# Shaping a nanobody against a PaaI family thioesterase

The target is a bacterial PaaI family thioesterase: MCTVGGALHGGALMSLADAAGAACAYLNLPPGGSTSTIESKTNFFRAVRGGTVHATSRPLHVGRTLVVVQTDLHDDEHRLVAQTTQTQAVRPPS

The starting binder is a nanobody (VHH): QVQLQESGGGLVQAGGSLRLSCAASGNTSRLKYVGWYRQAPGKEREFVAAIGRDGNTLYADSVKGRFTISRDNAKNTVYLQMNSLKPEDTAVYYCASITGEYWGQGTQVTVSS

In silico complex, binder last:
């Protein structure tokens, strides 16, 4: 996704980070569980002018009711463009 | 209520290509990101790729450059084009909402050496 002038909006980066963090949180749950985002904070370091943003997520904390994940976002030249920390609520299997 | 149905899996030789499809039906407006997870026998399920309603895409590092996710909004269908397949890509591929709330049945992809 690209804006006029080739930059991604900050909201688009947050949406990607939200998705990556959610996937990471899900992968750390017992089978059948799911997650929803309680809180998300993103630090923006560099403008992105087209191309693809690559997310790497890892858990910082995995508890019974909460998972905290960090997502680093890099551009195609492997430069860190943003970082997001999320708290995800754990929903047990219904 | 959302239903997800995968298709397109099969057997392919290393270096080959496959295209997976995921048809979504029901209350699809609730799906922000839909994508693919995969699970090989004896291994943990892993993220593969996802695409948002806005067209933004997300890829696992292990498939970046080889797999392409896309969507056809008119058909409520998400596609995963898998190129340069390796035996390590052998797995059941699941279409899913990225948060784990909705899942397809899974489709087997087997890559022979």

The site centers on a target helix that presents S15, L16 and D18, a flat patch of alanines (A19, A20, A22, A23), and then Y26 and L27. A target strand carrying S34 and T35 lies alongside.

From the binder's CDR loops, Y33, L58 and I98 rest on the helix and T99 pairs with the strand. Its framework residues Y37, R45, F47 and W103 gather around target A23, Y26 and L27.

All structures and outcomes here are computed predictions, with no binding measured. Residues are numbered sequentially along each chain, not by an antibody scheme. Edits are always to the binder, and each mutant is built from and compared with the baseline, the best design so far.

## CDR3 and its neighboring loops

Q: Binder G100, in CDR3, lightly brushes target Y26, G33 and S34. What does G100L do?

A: The modelled interface deteriorates sharply, and the binder has no reliable placement. Glycine takes little room and permits unusual backbone angles, so leucine may crowd the site or distort the loop.

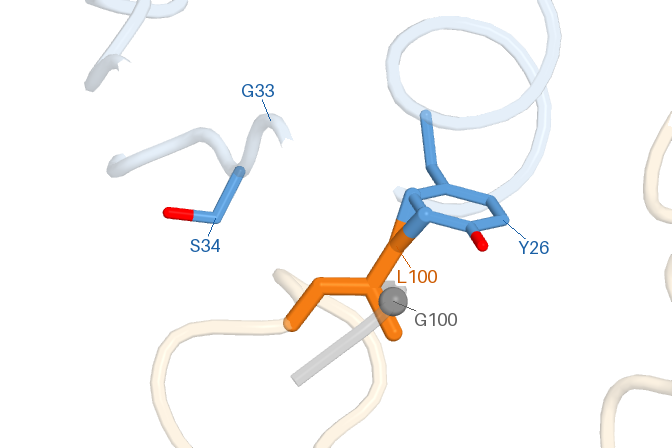
G100L beside target Y26, G33 and S34, with the old side chain gray, the new one orange and target residues blue. These views use one predicted model apiece and draw its polar contacts as dashes; a bond that most other predictions lack is treated as absent in the text.

Q: Binder I98 rests against target A19 and A23, while G100 skims Y26 and S34. How does I98D/G100T fare?

A: It is expected to reduce affinity greatly, and no dependable pose emerges. Burying a charge against alanines is probably costly, but losing the glycine could be enough.

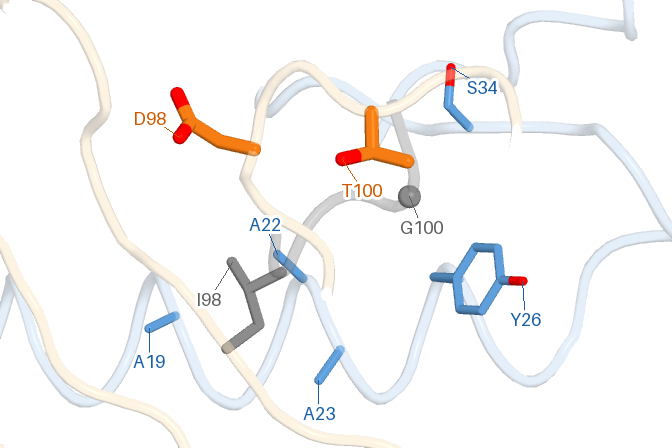
I98D/G100T laid onto the baseline pose, near target A19, A23 and Y26.

Q: Binder N56 grazes target A12, and T99 hydrogen-bonds backbone to backbone with target T35. What follows from N56E/T99K?

A: The modelled interaction is about as strong as before, so the baseline stays. E56 meets target S15, while K99 keeps the backbone pairing, touches target A22 and hydrogen-bonds to target T37. Binder Y33 loses its hydrogen bond to target S15, so gains and losses may cancel.

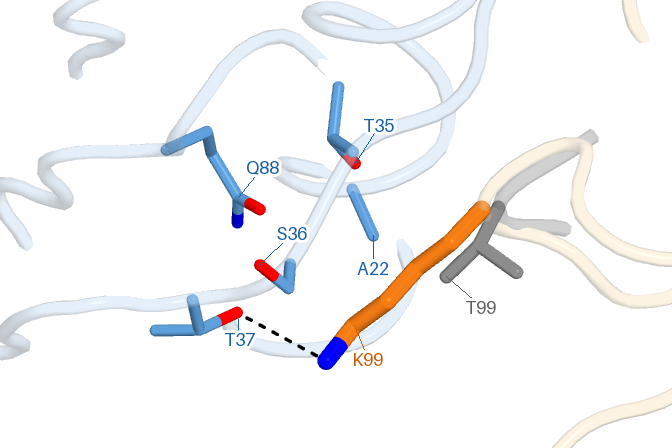
T99K with target A22, T35 and T37.

Q: Binder R30 has no steady partner, while Y33 lies against target S15 and A19 and hydrogen-bonds to S15. What about R30L/Y33F?

A: The modelled interaction gets weaker, and the pose becomes uncertain. Phenylalanine lacks tyrosine's polar hydroxyl, which may matter here, though R30L could also disturb CDR1.

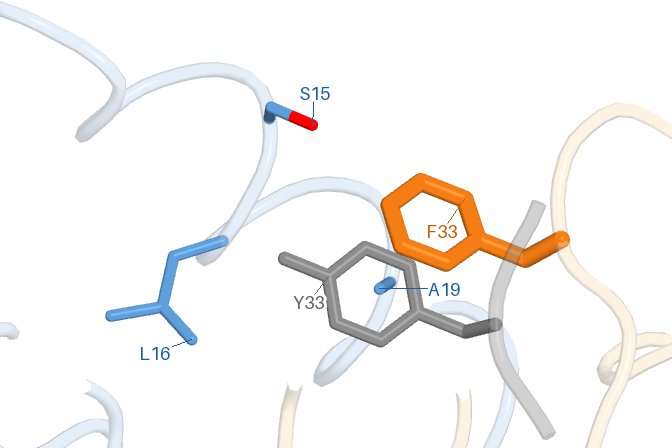
Y33F with target S15, L16 and A19.

Q: Y33I/T99N/G100Q replaces residues that touch target S15 and A19, pair with T35 and brush Y26, respectively. What happens?

A: This mutant is far inferior by the score and cannot be placed with confidence. Losing G100 is a plausible cause, but the edits cannot be judged separately.

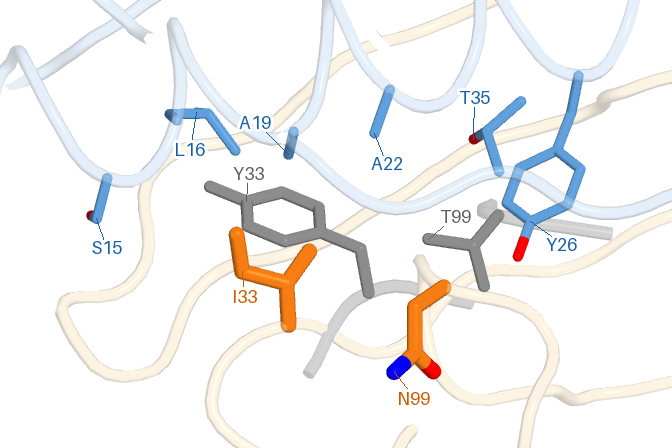
Y33I/T99N near target S15, A19 and T35.

Q: Binder E101 just reaches target S34 and R91, G100 skims target Y26, and Y33 sits on the helix. How does Y33L/G100V/E101N compare?

A: Predicted affinity falls steeply, with no trustworthy pose. Branched valine may fit poorly in glycine's place, although the other edits could contribute.

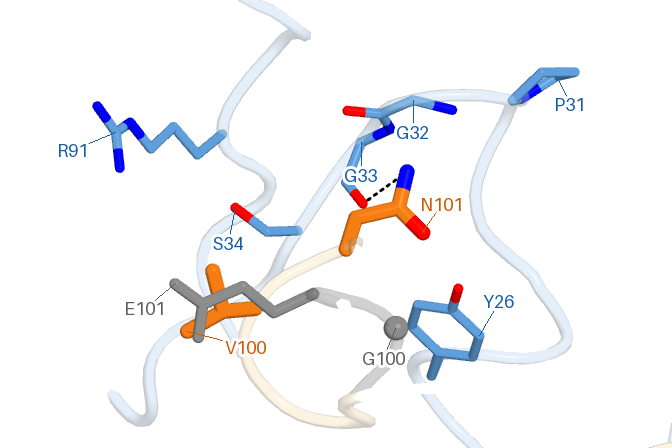
G100V/E101N near target Y26, S34 and R91.

Q: With binder N56 grazing target A12 and I98 covering target A19 and A23, what does N56K/I98Y do?

A: The modelled interface deteriorates badly, leaving no settled pose. Tyrosine may be too bulky for the space against the helix, but an effect of the lysine cannot be excluded.

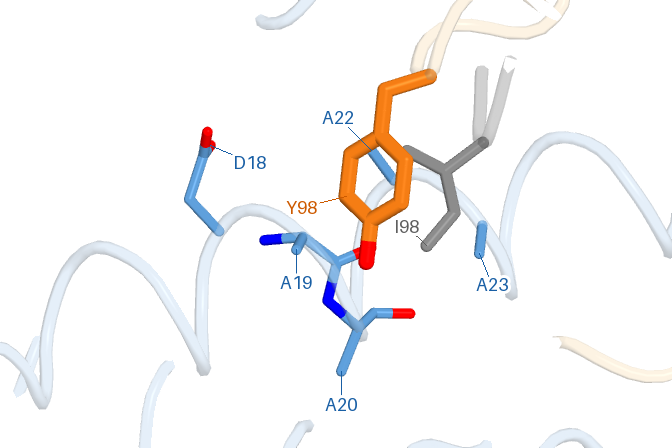
I98Y with target A19, A22 and A23.

Q: G100R puts a long, charged side chain where glycine brushes target Y26, G33 and S34. What is the result?

A: It is expected to reduce affinity, and the binder's position is unclear. Since both arginine and leucine do harm on their own, the likely requirement is glycine's small size or flexibility.

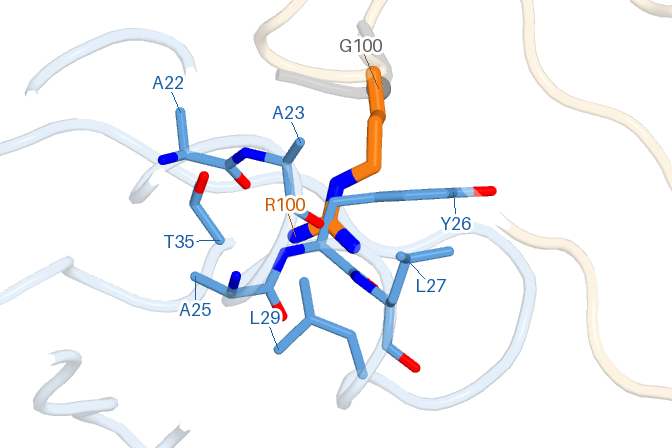
G100R laid onto the baseline pose, near target A22, Y26 and T35.

## The strand edge and the alanine patch

Q: Binder T99 pairs its backbone with that of target T35. What does T99N do alone?

A: The modelled interface improves, and this mutant becomes the baseline. N99 keeps the pairing, and its side chain adds a hydrogen bond to the backbone of T35, probably securing CDR3 against the strand. The gain comes even though binder Y33 loses its hydrogen bond to target S15. The trouble with Y33I/T99N/G100Q therefore seems to lie in its other edits.

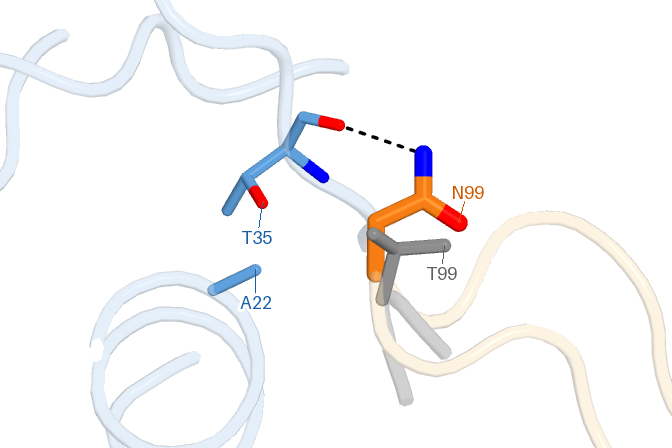
T99N with target A22 and T35.

Q: Binder L58 now lies across target L16, A19 and A20. How does L58N fare?

A: Predicted affinity hardly moves, and the edit is not kept. N58 holds only L16, binder Y33 stops resting on target S15, and I98 leaves target A19. New polar contacts may compensate: Y33 touches and hydrogen-bonds to target D18, and N56 hydrogen-bonds to target S15.

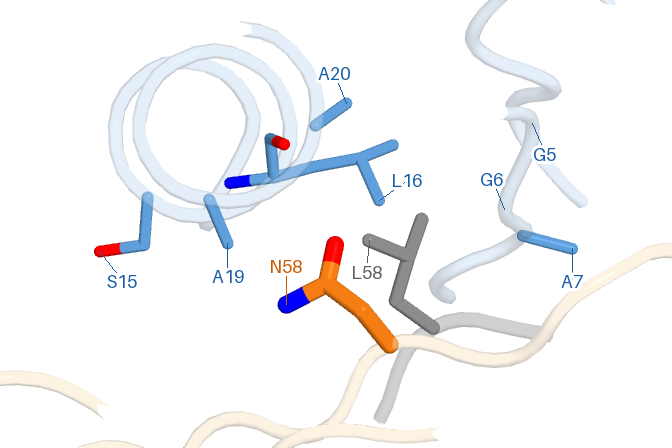
L58N with target L16, A19 and A20.

Q: Binder Y33 leans on target S15 and A19, and N99 bonds to the backbone of target T35. What comes of Y33I/N99D?

A: The modelled interaction gets much weaker, with no reliable pose. Aspartate's side chain cannot donate a hydrogen bond as asparagine's can, and isoleucine has no polar tip. Either could be responsible.

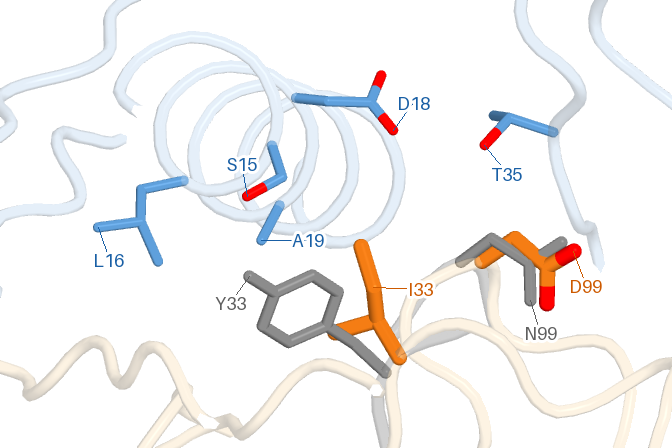
Y33I/N99D near target S15, A19 and T35.

Q: Binder T57 makes glancing contact with target L16, and I98 presses on target A19 and A23. What does T57A/I98V bring?

A: The mutant is superior by the score, and both edits enter the baseline. A57 lightly touches target A7 and L16, and V98 only skims target A19, A22, A23 and Y26. These contacts do not explain the gain, and neither edit can claim it alone.

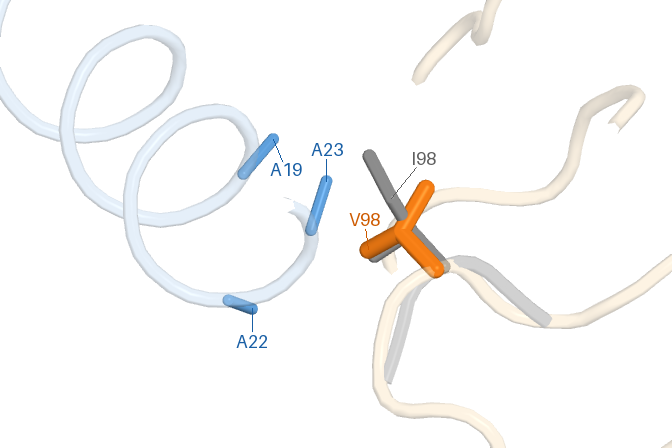
I98V with target A19, A22 and A23.

## CDR1, CDR2 and the start of the helix

Q: Binder N56 grazes target H9 and A12, Y59 grazes target G5 and G6, and G100 remains beside target Y26. How does N56M/Y59L/G100T perform?

A: It is expected to reduce affinity severely, and no convincing pose is found. This fits the other G100 replacements, although the CDR2 edits may share the blame.

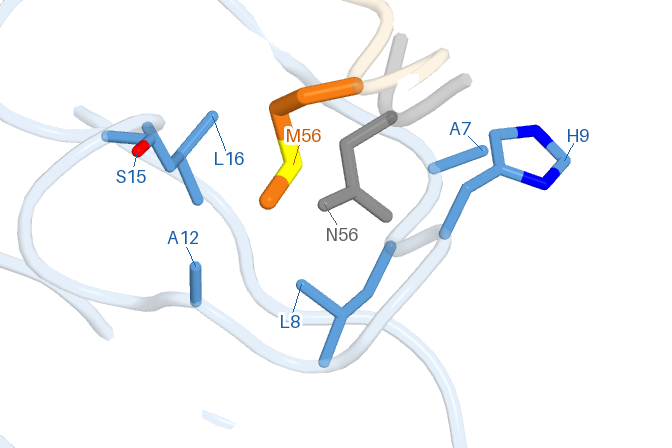
N56M with target H9, A12 and S15.

Q: Binder K32 has no lasting contact with the target. What does K32R change?

A: The mutant is about level by the score, so K32 stays. R32 forms a salt bridge with target D18, but the attraction may only repay the cost of pulling both charges away from water.

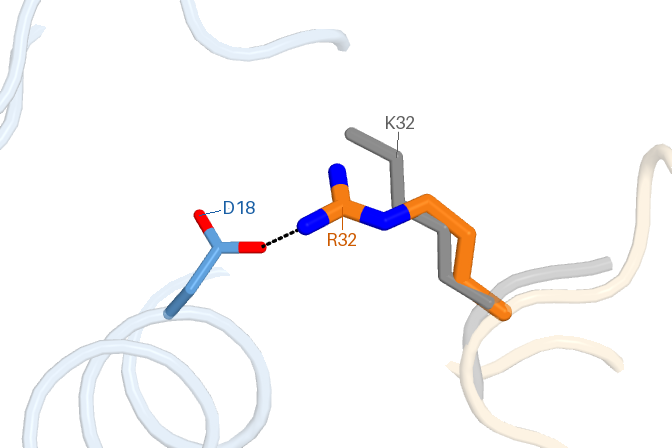
K32R with target D18.

Q: Binder Y59 just reaches target G5 and G6. What is the effect of Y59F?

A: The modelled interaction holds steady, as does the baseline. F59 has no persistent target contact, which suggests that the hydroxyl and its light touch contribute little.

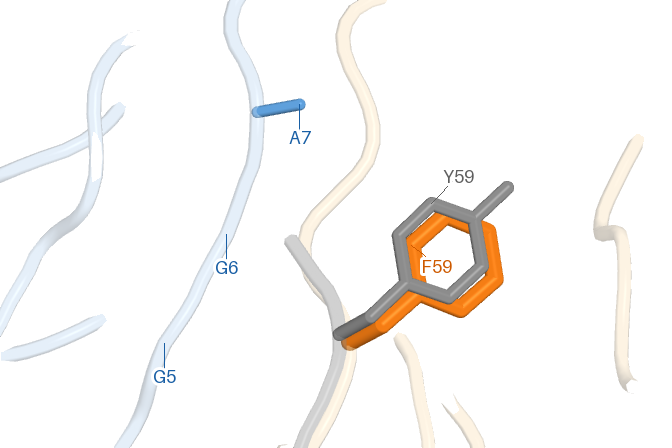
Y59F with target G5, G6 and A7.

Q: Binder N56 sits at the fringe of target H9 and A12. What happens with N56Y?

A: Expected affinity is much the same, and the edit is left behind. Y56 settles on target A12, and binder V98 closes onto target A22 and A23. The extra packing brings no clear benefit, perhaps because position 56 is peripheral.

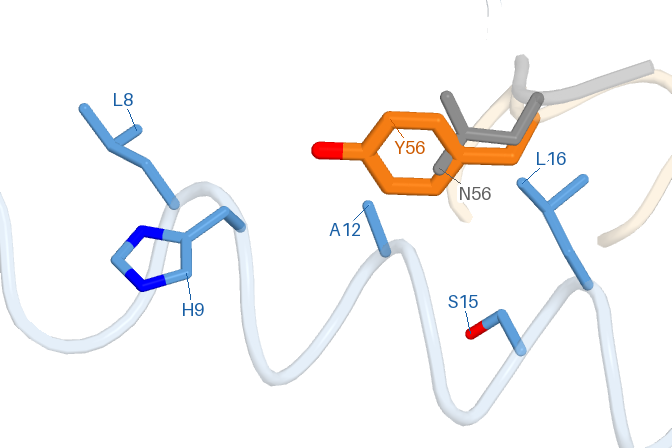
N56Y with target H9, A12 and L16.

Q: Binder Y33 rests on target S15 and A19, G52 has no steady partner, and Y59 brushes target G5 and G6. How does Y33Q/G52L/Y59T fare?

A: The modelled interaction gets stronger, making this the new baseline. Q33 hydrogen-bonds to target D18 while still touching A19, and L52 covers target S15 and L16. T59 makes no steady contact, and V98 now sits against target A22 and A23. A polar partner for D18 and a nonpolar one for L16 plausibly help, but no edit is tested alone.

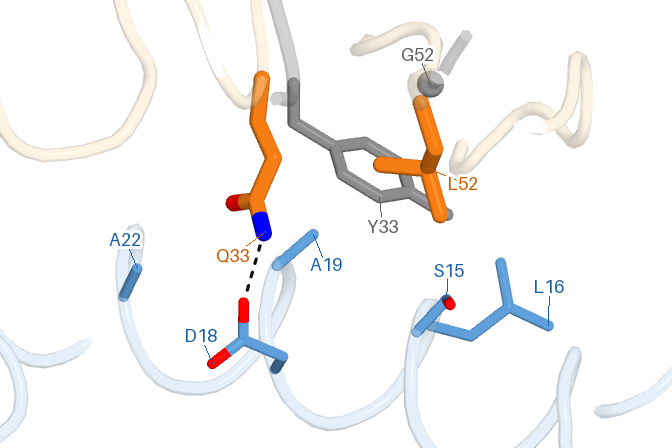
Y33Q/G52L with target S15, L16, D18 and A19.

## CDR3 between helix and strand

Q: Binder V98 contacts target A22 and A23, N99 bonds to target T35, and G100 skims target Y26. What does V98T/N99G/G100N do?

A: The modelled interface deteriorates greatly and the pose is unresolved, so the baseline stands. The edits put a hydroxyl against alanines, remove the amide that bonds to T35 and replace G100, any of which could hurt.

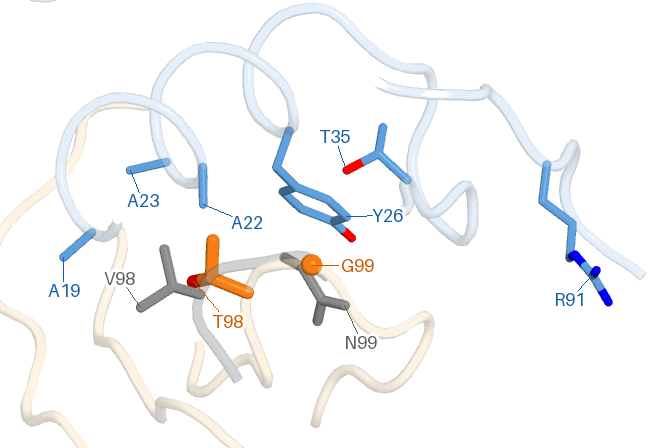
V98T/N99G near target A22, A23 and T35.

## The interface as a whole

The best design carries Y33Q/G52L/T57A/Y59T/I98V/T99N. It is far superior to the start by the score, though its interface is predicted with only moderate confidence.

Its sequence is: QVQLQESGGGLVQAGGSLRLSCAASGNTSRLKQVGWYRQAPGKEREFVAAILRDGNALTADSVKGRFTISRDNAKNTVYLQMNSLKPEDTAVYYCASVNGEYWGQGTQVTVSS

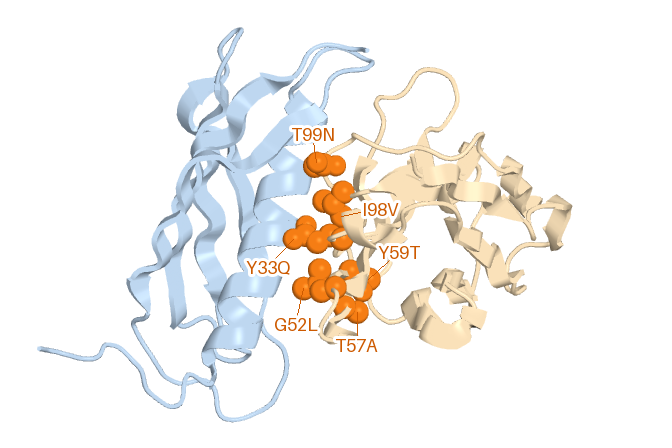
The final complex, with the target pale blue, the binder pale orange and side chains that differ from the start as orange spheres.

The predictions favor nonpolar cover along the target helix: binder L52 over S15 and L16, L58 over A19 and A20, and a compact V98 over A22 and A23, although position 58 also tolerates asparagine. In the binder's framework, F47 meets target A23, while Y37, R45 and W103 surround target Y26. These framework residues are never edited, so their value is inferred from contacts alone.

The favored polar contacts come from amides, with binder Q33 facing target D18 and N99 bonding to the backbone of target T35. Binder E101 also forms a salt bridge with target R91 in the final model. Added contacts from binder positions 32 and 56 bring little predicted benefit.

Above all, the predictions favor keeping glycine at binder position 100, since every mutant that replaces it fares worse. More tentatively, because the evidence comes from combined edits, they favor avoiding purely nonpolar side chains at 33, polar or bulky ones at 98, and aspartate or glycine at 99.